# Exploring a minibinder's interface with a MaoC dehydratase

The target is a MaoC domain-containing protein dehydratase from Salinisphaera, possibly one domain of it.

Target sequence: MIAFDDLMPGQVVVLGPTGASRDEVLAFARAYDPQPFHLSDEAASQTYFGRLSASGWHTGALMLDLLINNPDWPLACRGCHEIRDLRWRAPVYPDDRLSARVTVIDCDVPEAQGAGRVTLDLLLSNQDDATVAQMTAVLAVARRI

Starting binder: MTKEEKRVEEFKELMDRLNEIFEEHGLDPEDEVEDYFELFYSLSFAQLYPDVDVDEEVEELREIVEELEEKYN

Predicted starting complex, target first:
């Protein structure tokens, strides 16, 4: 477990790979972002996407998942207070291999309840080293007892 | 072909040229065009719904392509 006390500004970690299967892309889009180029290759082939692509919001979910559900960086996250400056930079396709470079920007001294606020920058890249998305996450991270 | 459909076709041609310039010169789209992916999405949307107005995107993109042509070619 990585606690608030284990973090310091300037730390960098690389997390991944992650991605979404075709079935996962379709399920997410049907539920949350049913644009034609996220729902079928046929529709996407008529567009500059060229093939089925994941919703940008699905990409956002993958970035958060890397932060909170990664066995190689088991952050003691209690919640997400804020996402800032989420930007989508390139399409994400089924079975892309995505990796995040995570930088600790700030560690703010916490309330009395045993959690600190950690500000993280994430830069998400694909297998071709193209940046596909970025965001800043402000998380509540548990303190070490 | 409608006026709008002709504009969407021009939008695609400019995006294709932009991407050719990036490839020819080893350029990162993010370094050269701040809102590159927004243009990518706008074109894709307009290709499905061709009666949308893309005049501003086309004019902006034409200027960008002209600037990059002058800078690198």
């Amino acid at each position: 477990m990585i606690a608030f006390d284990d973090l310091m500004p300037g730390q960098v970690v690389v997390l991944g790979p992650t991605g979404a299967s075709r079935d996962e892309v379709l399920a997410f889009a049907r539920a949350y972002d049913p644009q034609p180029f996220h729902l079928s290759d046929e529709a996407a082939s008529q567009t500059y996407f060229g093939r089925l692509s994941a919703s940008g919001w699905h990409t956002g979910a993958l970035m958060l998942d890397l932060l909170i559900n990664n066995p190689d960086w088991p952050l003691a996250c209690r919640g997400c207070h804020e996402i800032r400056d989420l930007r989508w930079r390139a399409p994400v396709y089924p079975d892309d291999r995505l990796s995040a470079r995570v930088t600790v920007i700030d560690c703010d001294v916490p309330e009395a309840q045993g959690a600190g606020r950690v500000t993280l920058d994430l830069l998400l890249s694909n297998q071709d080293d193209a940046t596909v998305a970025q965001m800043t996450a402000v998380l509540a991270v548990a303190r070490r007892i | 072909m409608t006026k709008e459909e002709k504009r969407v076709e021009e939008f695609k041609e400019l995006m294709d040229r932009l991407n050719e310039i990036f490839e020819e010169h080893g350029l990162d789209p993010e370094d050269e065009v701040e809102d590159y992916f927004e243009l990518f999405y706008s074109l894709s949307f307009a290709q499905l719904y061709p009666d949308v107005d893309v005049d501003e995107e086309v004019e902006e993109l034409r200027e960008i392509v002209e600037e990059l042509e002058e800078k690198y070619n």

Every structure and binding effect here is a computed estimate, presumably reasonable but never measured.

## The binder's loop and the contacts around target Y48

Binder D28, in the loop between helices 1 and 2, makes no steady target contact. What does D28->E do?

Prediction: The modelled interface improves, and this candidate becomes the running best. E28 also lacks a steady contact, and binder K12 stops touching target Y48, so the contacts do not explain the gain.

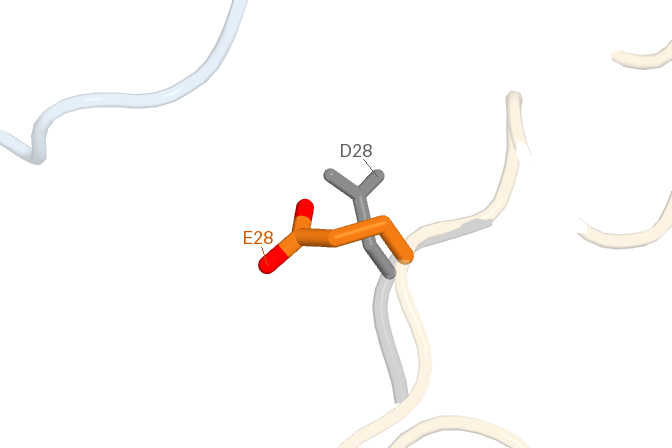
D28->E, with no target residue near enough to draw; close-ups show old side chains in gray, new ones in orange and target residues in blue. Throughout, dashed lines are the polar contacts of just the one model drawn; the description keeps to bonds found in a majority of the models.

Binder M15, in helix 1, rests against target Y48. How does M15->E fare?

Prediction: The modelled interface deteriorates sharply, and the binder cannot be placed reliably. A charged group probably makes a poor substitute for a nonpolar surface beside the tyrosine ring.

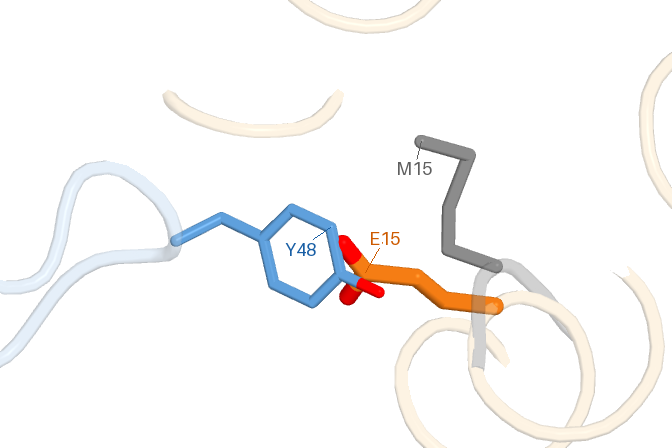
M15->E beside target Y48, laid onto the earlier design's pose.

What about M15->L, which keeps that neighbour of target Y48 hydrophobic?

Prediction: The modelled interface deteriorates. L15 still meets Y48, and binder K12 regains contact with it, but branched leucine may fit less well than flexible methionine.

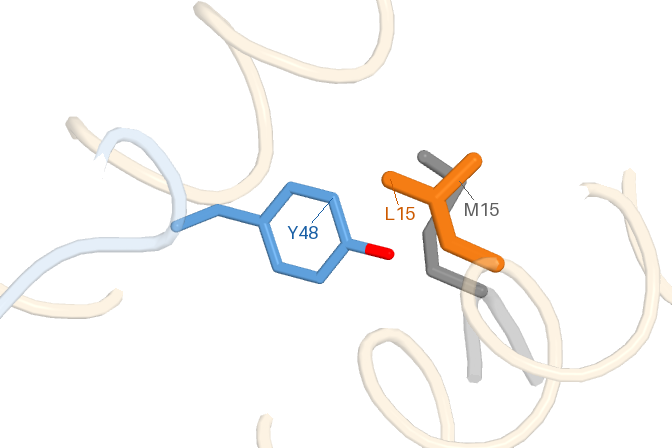
M15->L beside target Y48.

Binder D16, in helix 1, hydrogen-bonds to target Y48 through both backbone and side chain. Binder Q47, in helix 2, touches target T47 and bonds to the Y48 backbone. What follows from D16->N + Q47->V?

Prediction: A steep deterioration leaves the modelled interface without a dependable arrangement. Valine's side chain cannot hydrogen-bond and asparagine removes a charge; either or both could be responsible.

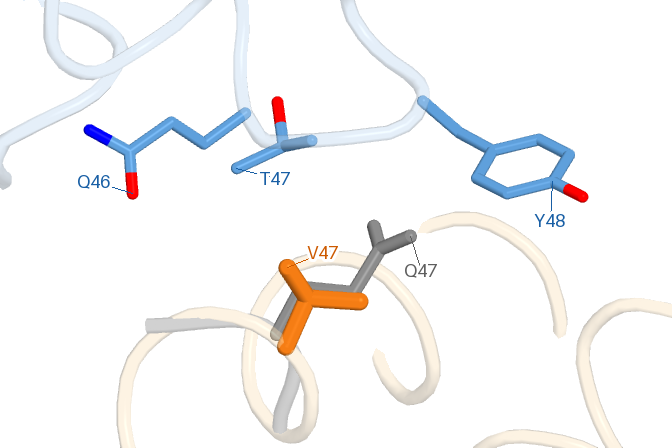
Q47->V near target Q46, T47 and Y48.

## The target's aromatic patch and its borders

In binder helix 2, F40 lies against target Y48, F49 and P91, while Y41 meets target F37 and F49. How does F40->M + Y41->R compare with the running best?

Prediction: The modelled interface deteriorates. M40 keeps all three partners and binder K12 touches Y48 again, but R41 retains only F49. Losing two rings may weaken the packing, though the replacements cannot be judged separately.

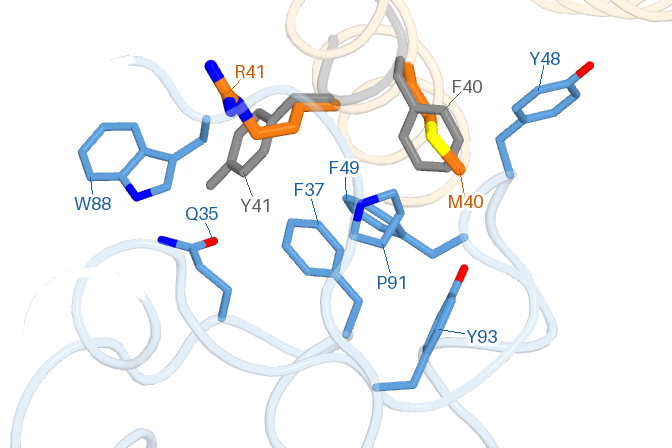
F40->M + Y41->R with target F37, Y48, F49, P91 and nearby residues.

Binder D16 supplies hydrogen bonds to target Y48. What happens with D16->T alone?

Prediction: This candidate's modelled interface deteriorates, although T16 preserves both kinds of bond. The contacts leave the reason open; aspartate's charge may make it the better partner.

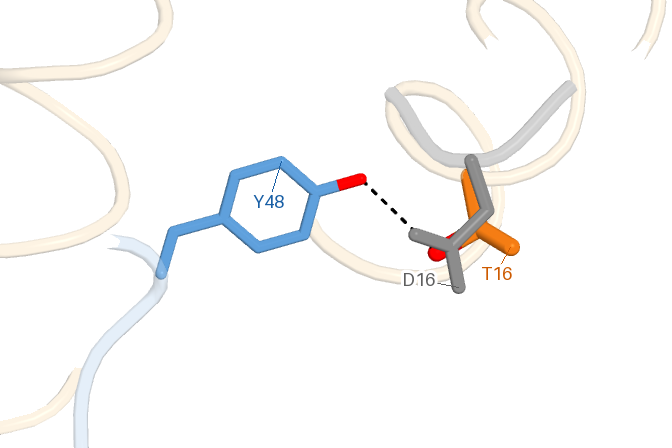
D16->T beside target Y48.

Binder L48, in helix 2, nestles against target P36, F37 and T47. How does the larger side chain of L48->F sit here?

Prediction: The modelled interface deteriorates greatly. F48 keeps P36 and reaches target A43 but loses F37 and T47, while binder K12 returns to target Y48. The rigid ring probably cannot settle where leucine does.

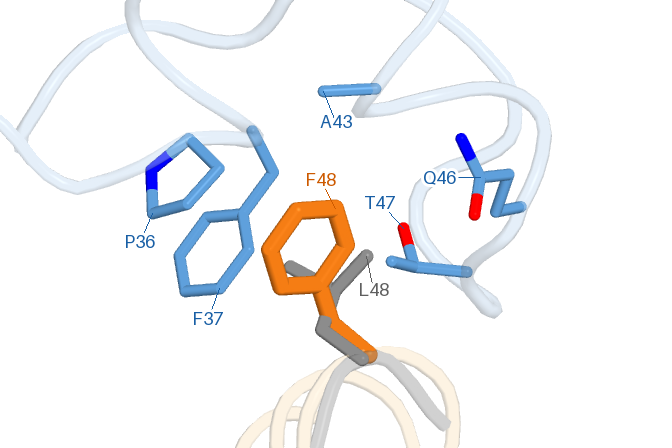
L48->F among target P36, F37, A43, Q46 and T47.

Binder F37, in helix 2, spans target F49, W88, R89, A90 and P91. What is the effect of F37->V?

Prediction: Deterioration of the modelled interface follows. V37 reaches only W88 and A90, suggesting that valine is too small to cover this surface. New contacts from binder Y41 to target H38, including a hydrogen bond, and from binder K12 to target Y48 do not compensate.

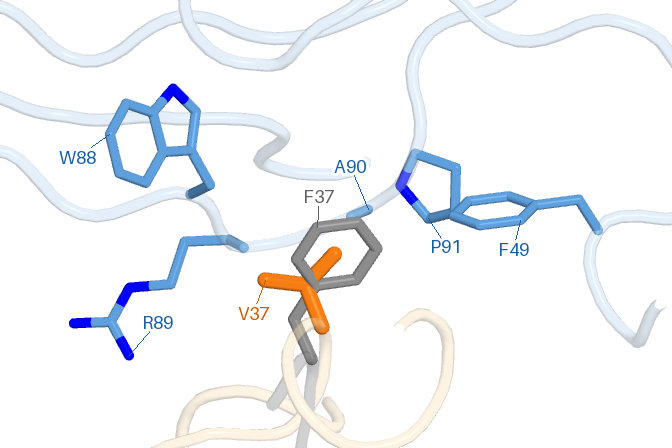
F37->V against target F49, W88, R89, A90 and P91.

## Along the binder's first helix

Binder M15 lies alongside target Y48. What does M15->Q, similar in length but polar, bring?

Prediction: The modelled interface deteriorates severely, with no trustworthy placement of the binder. Together with the glutamate result, this suggests that length is insufficient without nonpolar character.

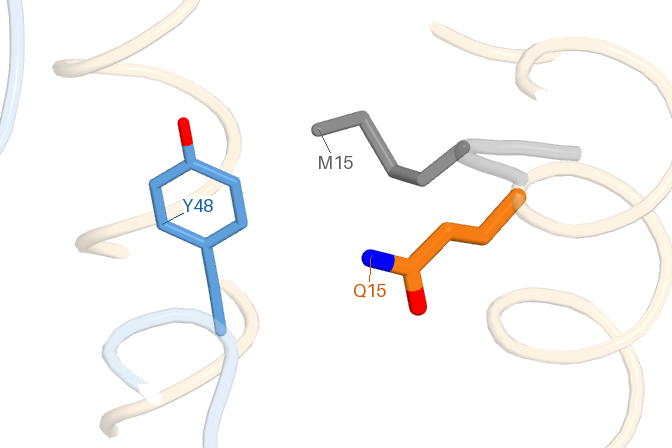
M15->Q beside target Y48.

And if that contact with target Y48 is made by a small nonpolar residue, as in M15->A?

Prediction: Again the modelled interface deteriorates greatly. A15 touches Y48 and forms a backbone hydrogen bond to it, and binder K12 touches it too, but a methyl group likely buries too little surface. Methionine seems to combine the reach, flexibility and hydrophobicity needed.

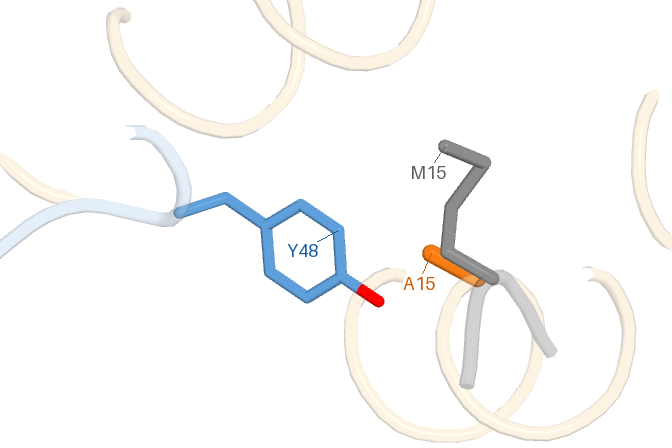
M15->A beside target Y48.

One helical turn along, binder N19 hydrogen-bonds to target Y48. What does N19->D change?

Prediction: The modelled interface improves, and D19 joins E28 in the running best. The hydrogen bond remains, and a carboxylate may accept it more strongly from the tyrosine hydroxyl than an amide does.

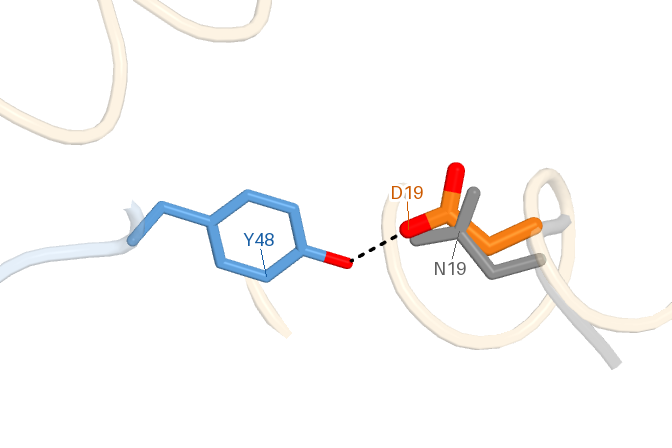
N19->D beside target Y48.

Further along helix 1, binder E23 has no lasting target contact. Does E23->D matter?

Prediction: The modelled interface is essentially unchanged, so the running best keeps E23. D23 also stays clear of the target and has the same charge, which probably explains the indifference.

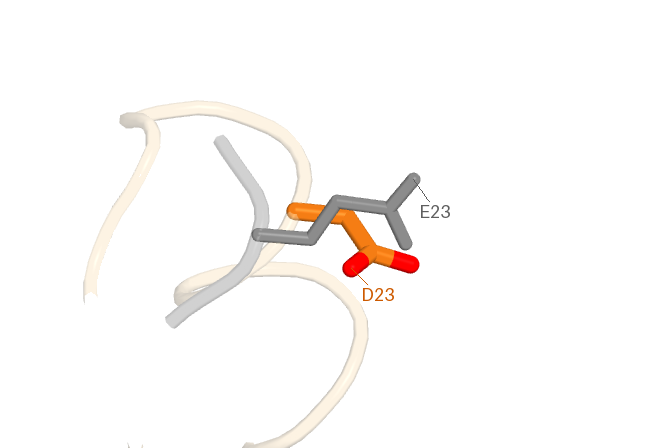
E23->D, with no target residue near enough to draw.

## The binder's second helix and the interface rim

In binder helix 2, L43 touches target Y48, while S44 fits against target F37, T47 and F49 and hydrogen-bonds to the Y48 backbone. Where does L43->R + S44->R lead?

Prediction: The modelled interface deteriorates drastically, and the binder's position becomes uncertain. Two long, charged side chains probably crowd this closely packed region, although neither is tested alone.

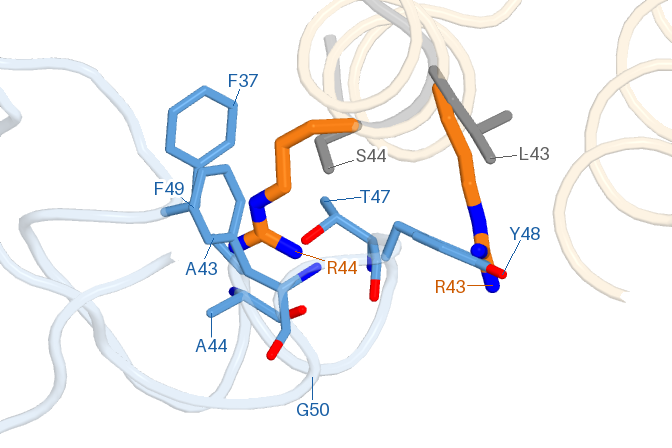
L43->R + S44->R, laid onto the earlier design's pose, near target F37, T47, Y48 and F49.

Binder D19 hydrogen-bonds to target Y48, and binder F40 contacts target Y48, F49 and P91. What comes of D19->K + F40->Q?

Prediction: There is a large deterioration in the modelled interface. K19 only grazes Y48, Q40 loses F49 and P91, and binder D16 loses a hydrogen bond to Y48. Binder E34, S44 and Y49 gain interactions with target R87, the F49 backbone and P36 respectively, yet these fall short. Both the charge reversal and the missing ring could contribute.

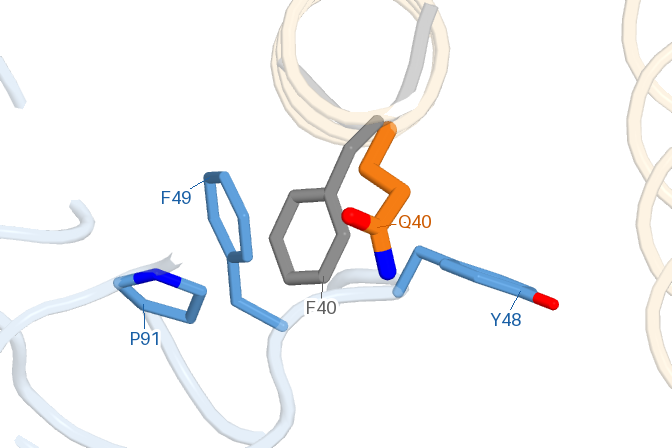
F40->Q near target Y48, F49 and P91.

Binder D31, in the loop, just brushes target R89. What does the longer acid of D31->E do?

Prediction: The modelled interface holds about level, and D31 stays. E31 makes no steady contact, while binder S44 adds a hydrogen bond to the target's F49 backbone. Position 31 appears peripheral.

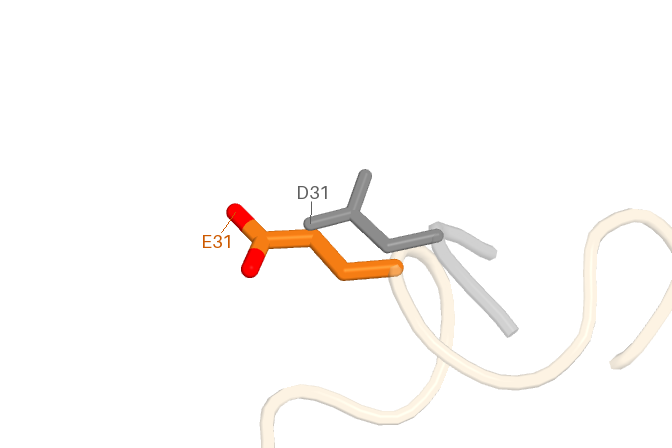
D31->E, with no target residue near enough to draw.

Binder H25, in helix 1, has no steady target partner, and binder F45, in helix 2, skims target Q35 and F37. How does H25->N + F45->Y fare?

Prediction: The modelled interface improves, and both replacements enter the running best. N25 remains out of contact, and Y45 still only skims the same residues. Elsewhere, binder E30 gains a hydrogen bond to target T131, and binder E34 forms salt bridges with target R87 and R89. The benefit may therefore be indirect, through a shift in the loop, and cannot be assigned to either replacement.

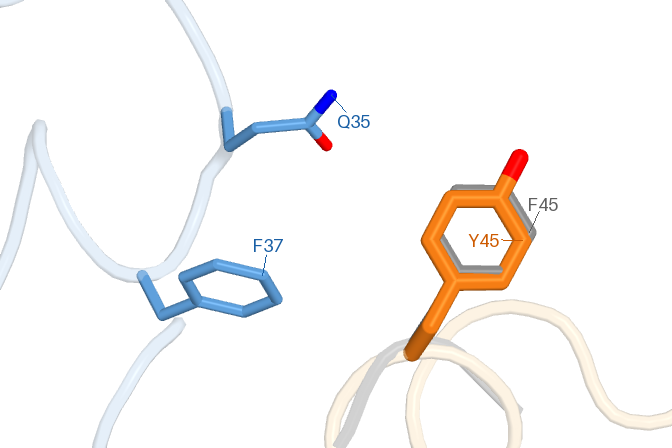
F45->Y near target Q35 and F37.

## The interface as a whole

The overall best design carries N19->D + H25->N + D28->E + F45->Y. Its modelled interface is confidently placed and greatly improved over the start.

Final binder: MTKEEKRVEEFKELMDRLDEIFEENGLEPEDEVEDYFELFYSLSYAQLYPDVDVDEEVEELREIVEELEEKYN

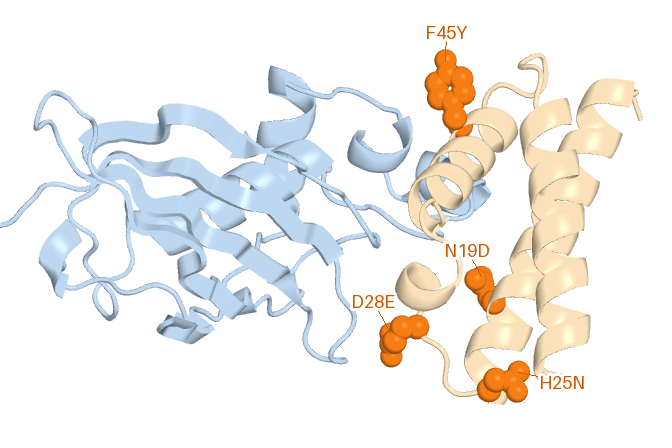
The final complex, with the target pale blue, the binder pale orange and the side chains that differ from the start as orange spheres.

The predictions favor a binder that surrounds target Y48. That means a long, flexible, nonpolar methionine at binder position 15 and hydrogen-bonding aspartates at 16 and 19. Binder L43, S44 and Q47 complete the enclosure, with the latter two bonding to the tyrosine's backbone, though these three were changed only in paired replacements.

Around target F49 and P91, the predictions favor aromatic coverage from binder F37, and probably from F40 and Y41. Beside target P36, F37 and T47, leucine suits binder position 48 better than phenylalanine. At the rim, binder E34 and E38 offer negative charge to target R87, and E34 also to R89, although neither position was varied.

The modelled results argue against polar or tiny side chains at binder position 15, a small one at 37, a bulky ring at 48, paired arginines at 43 and 44, and lysine at 19 combined with glutamine at 40.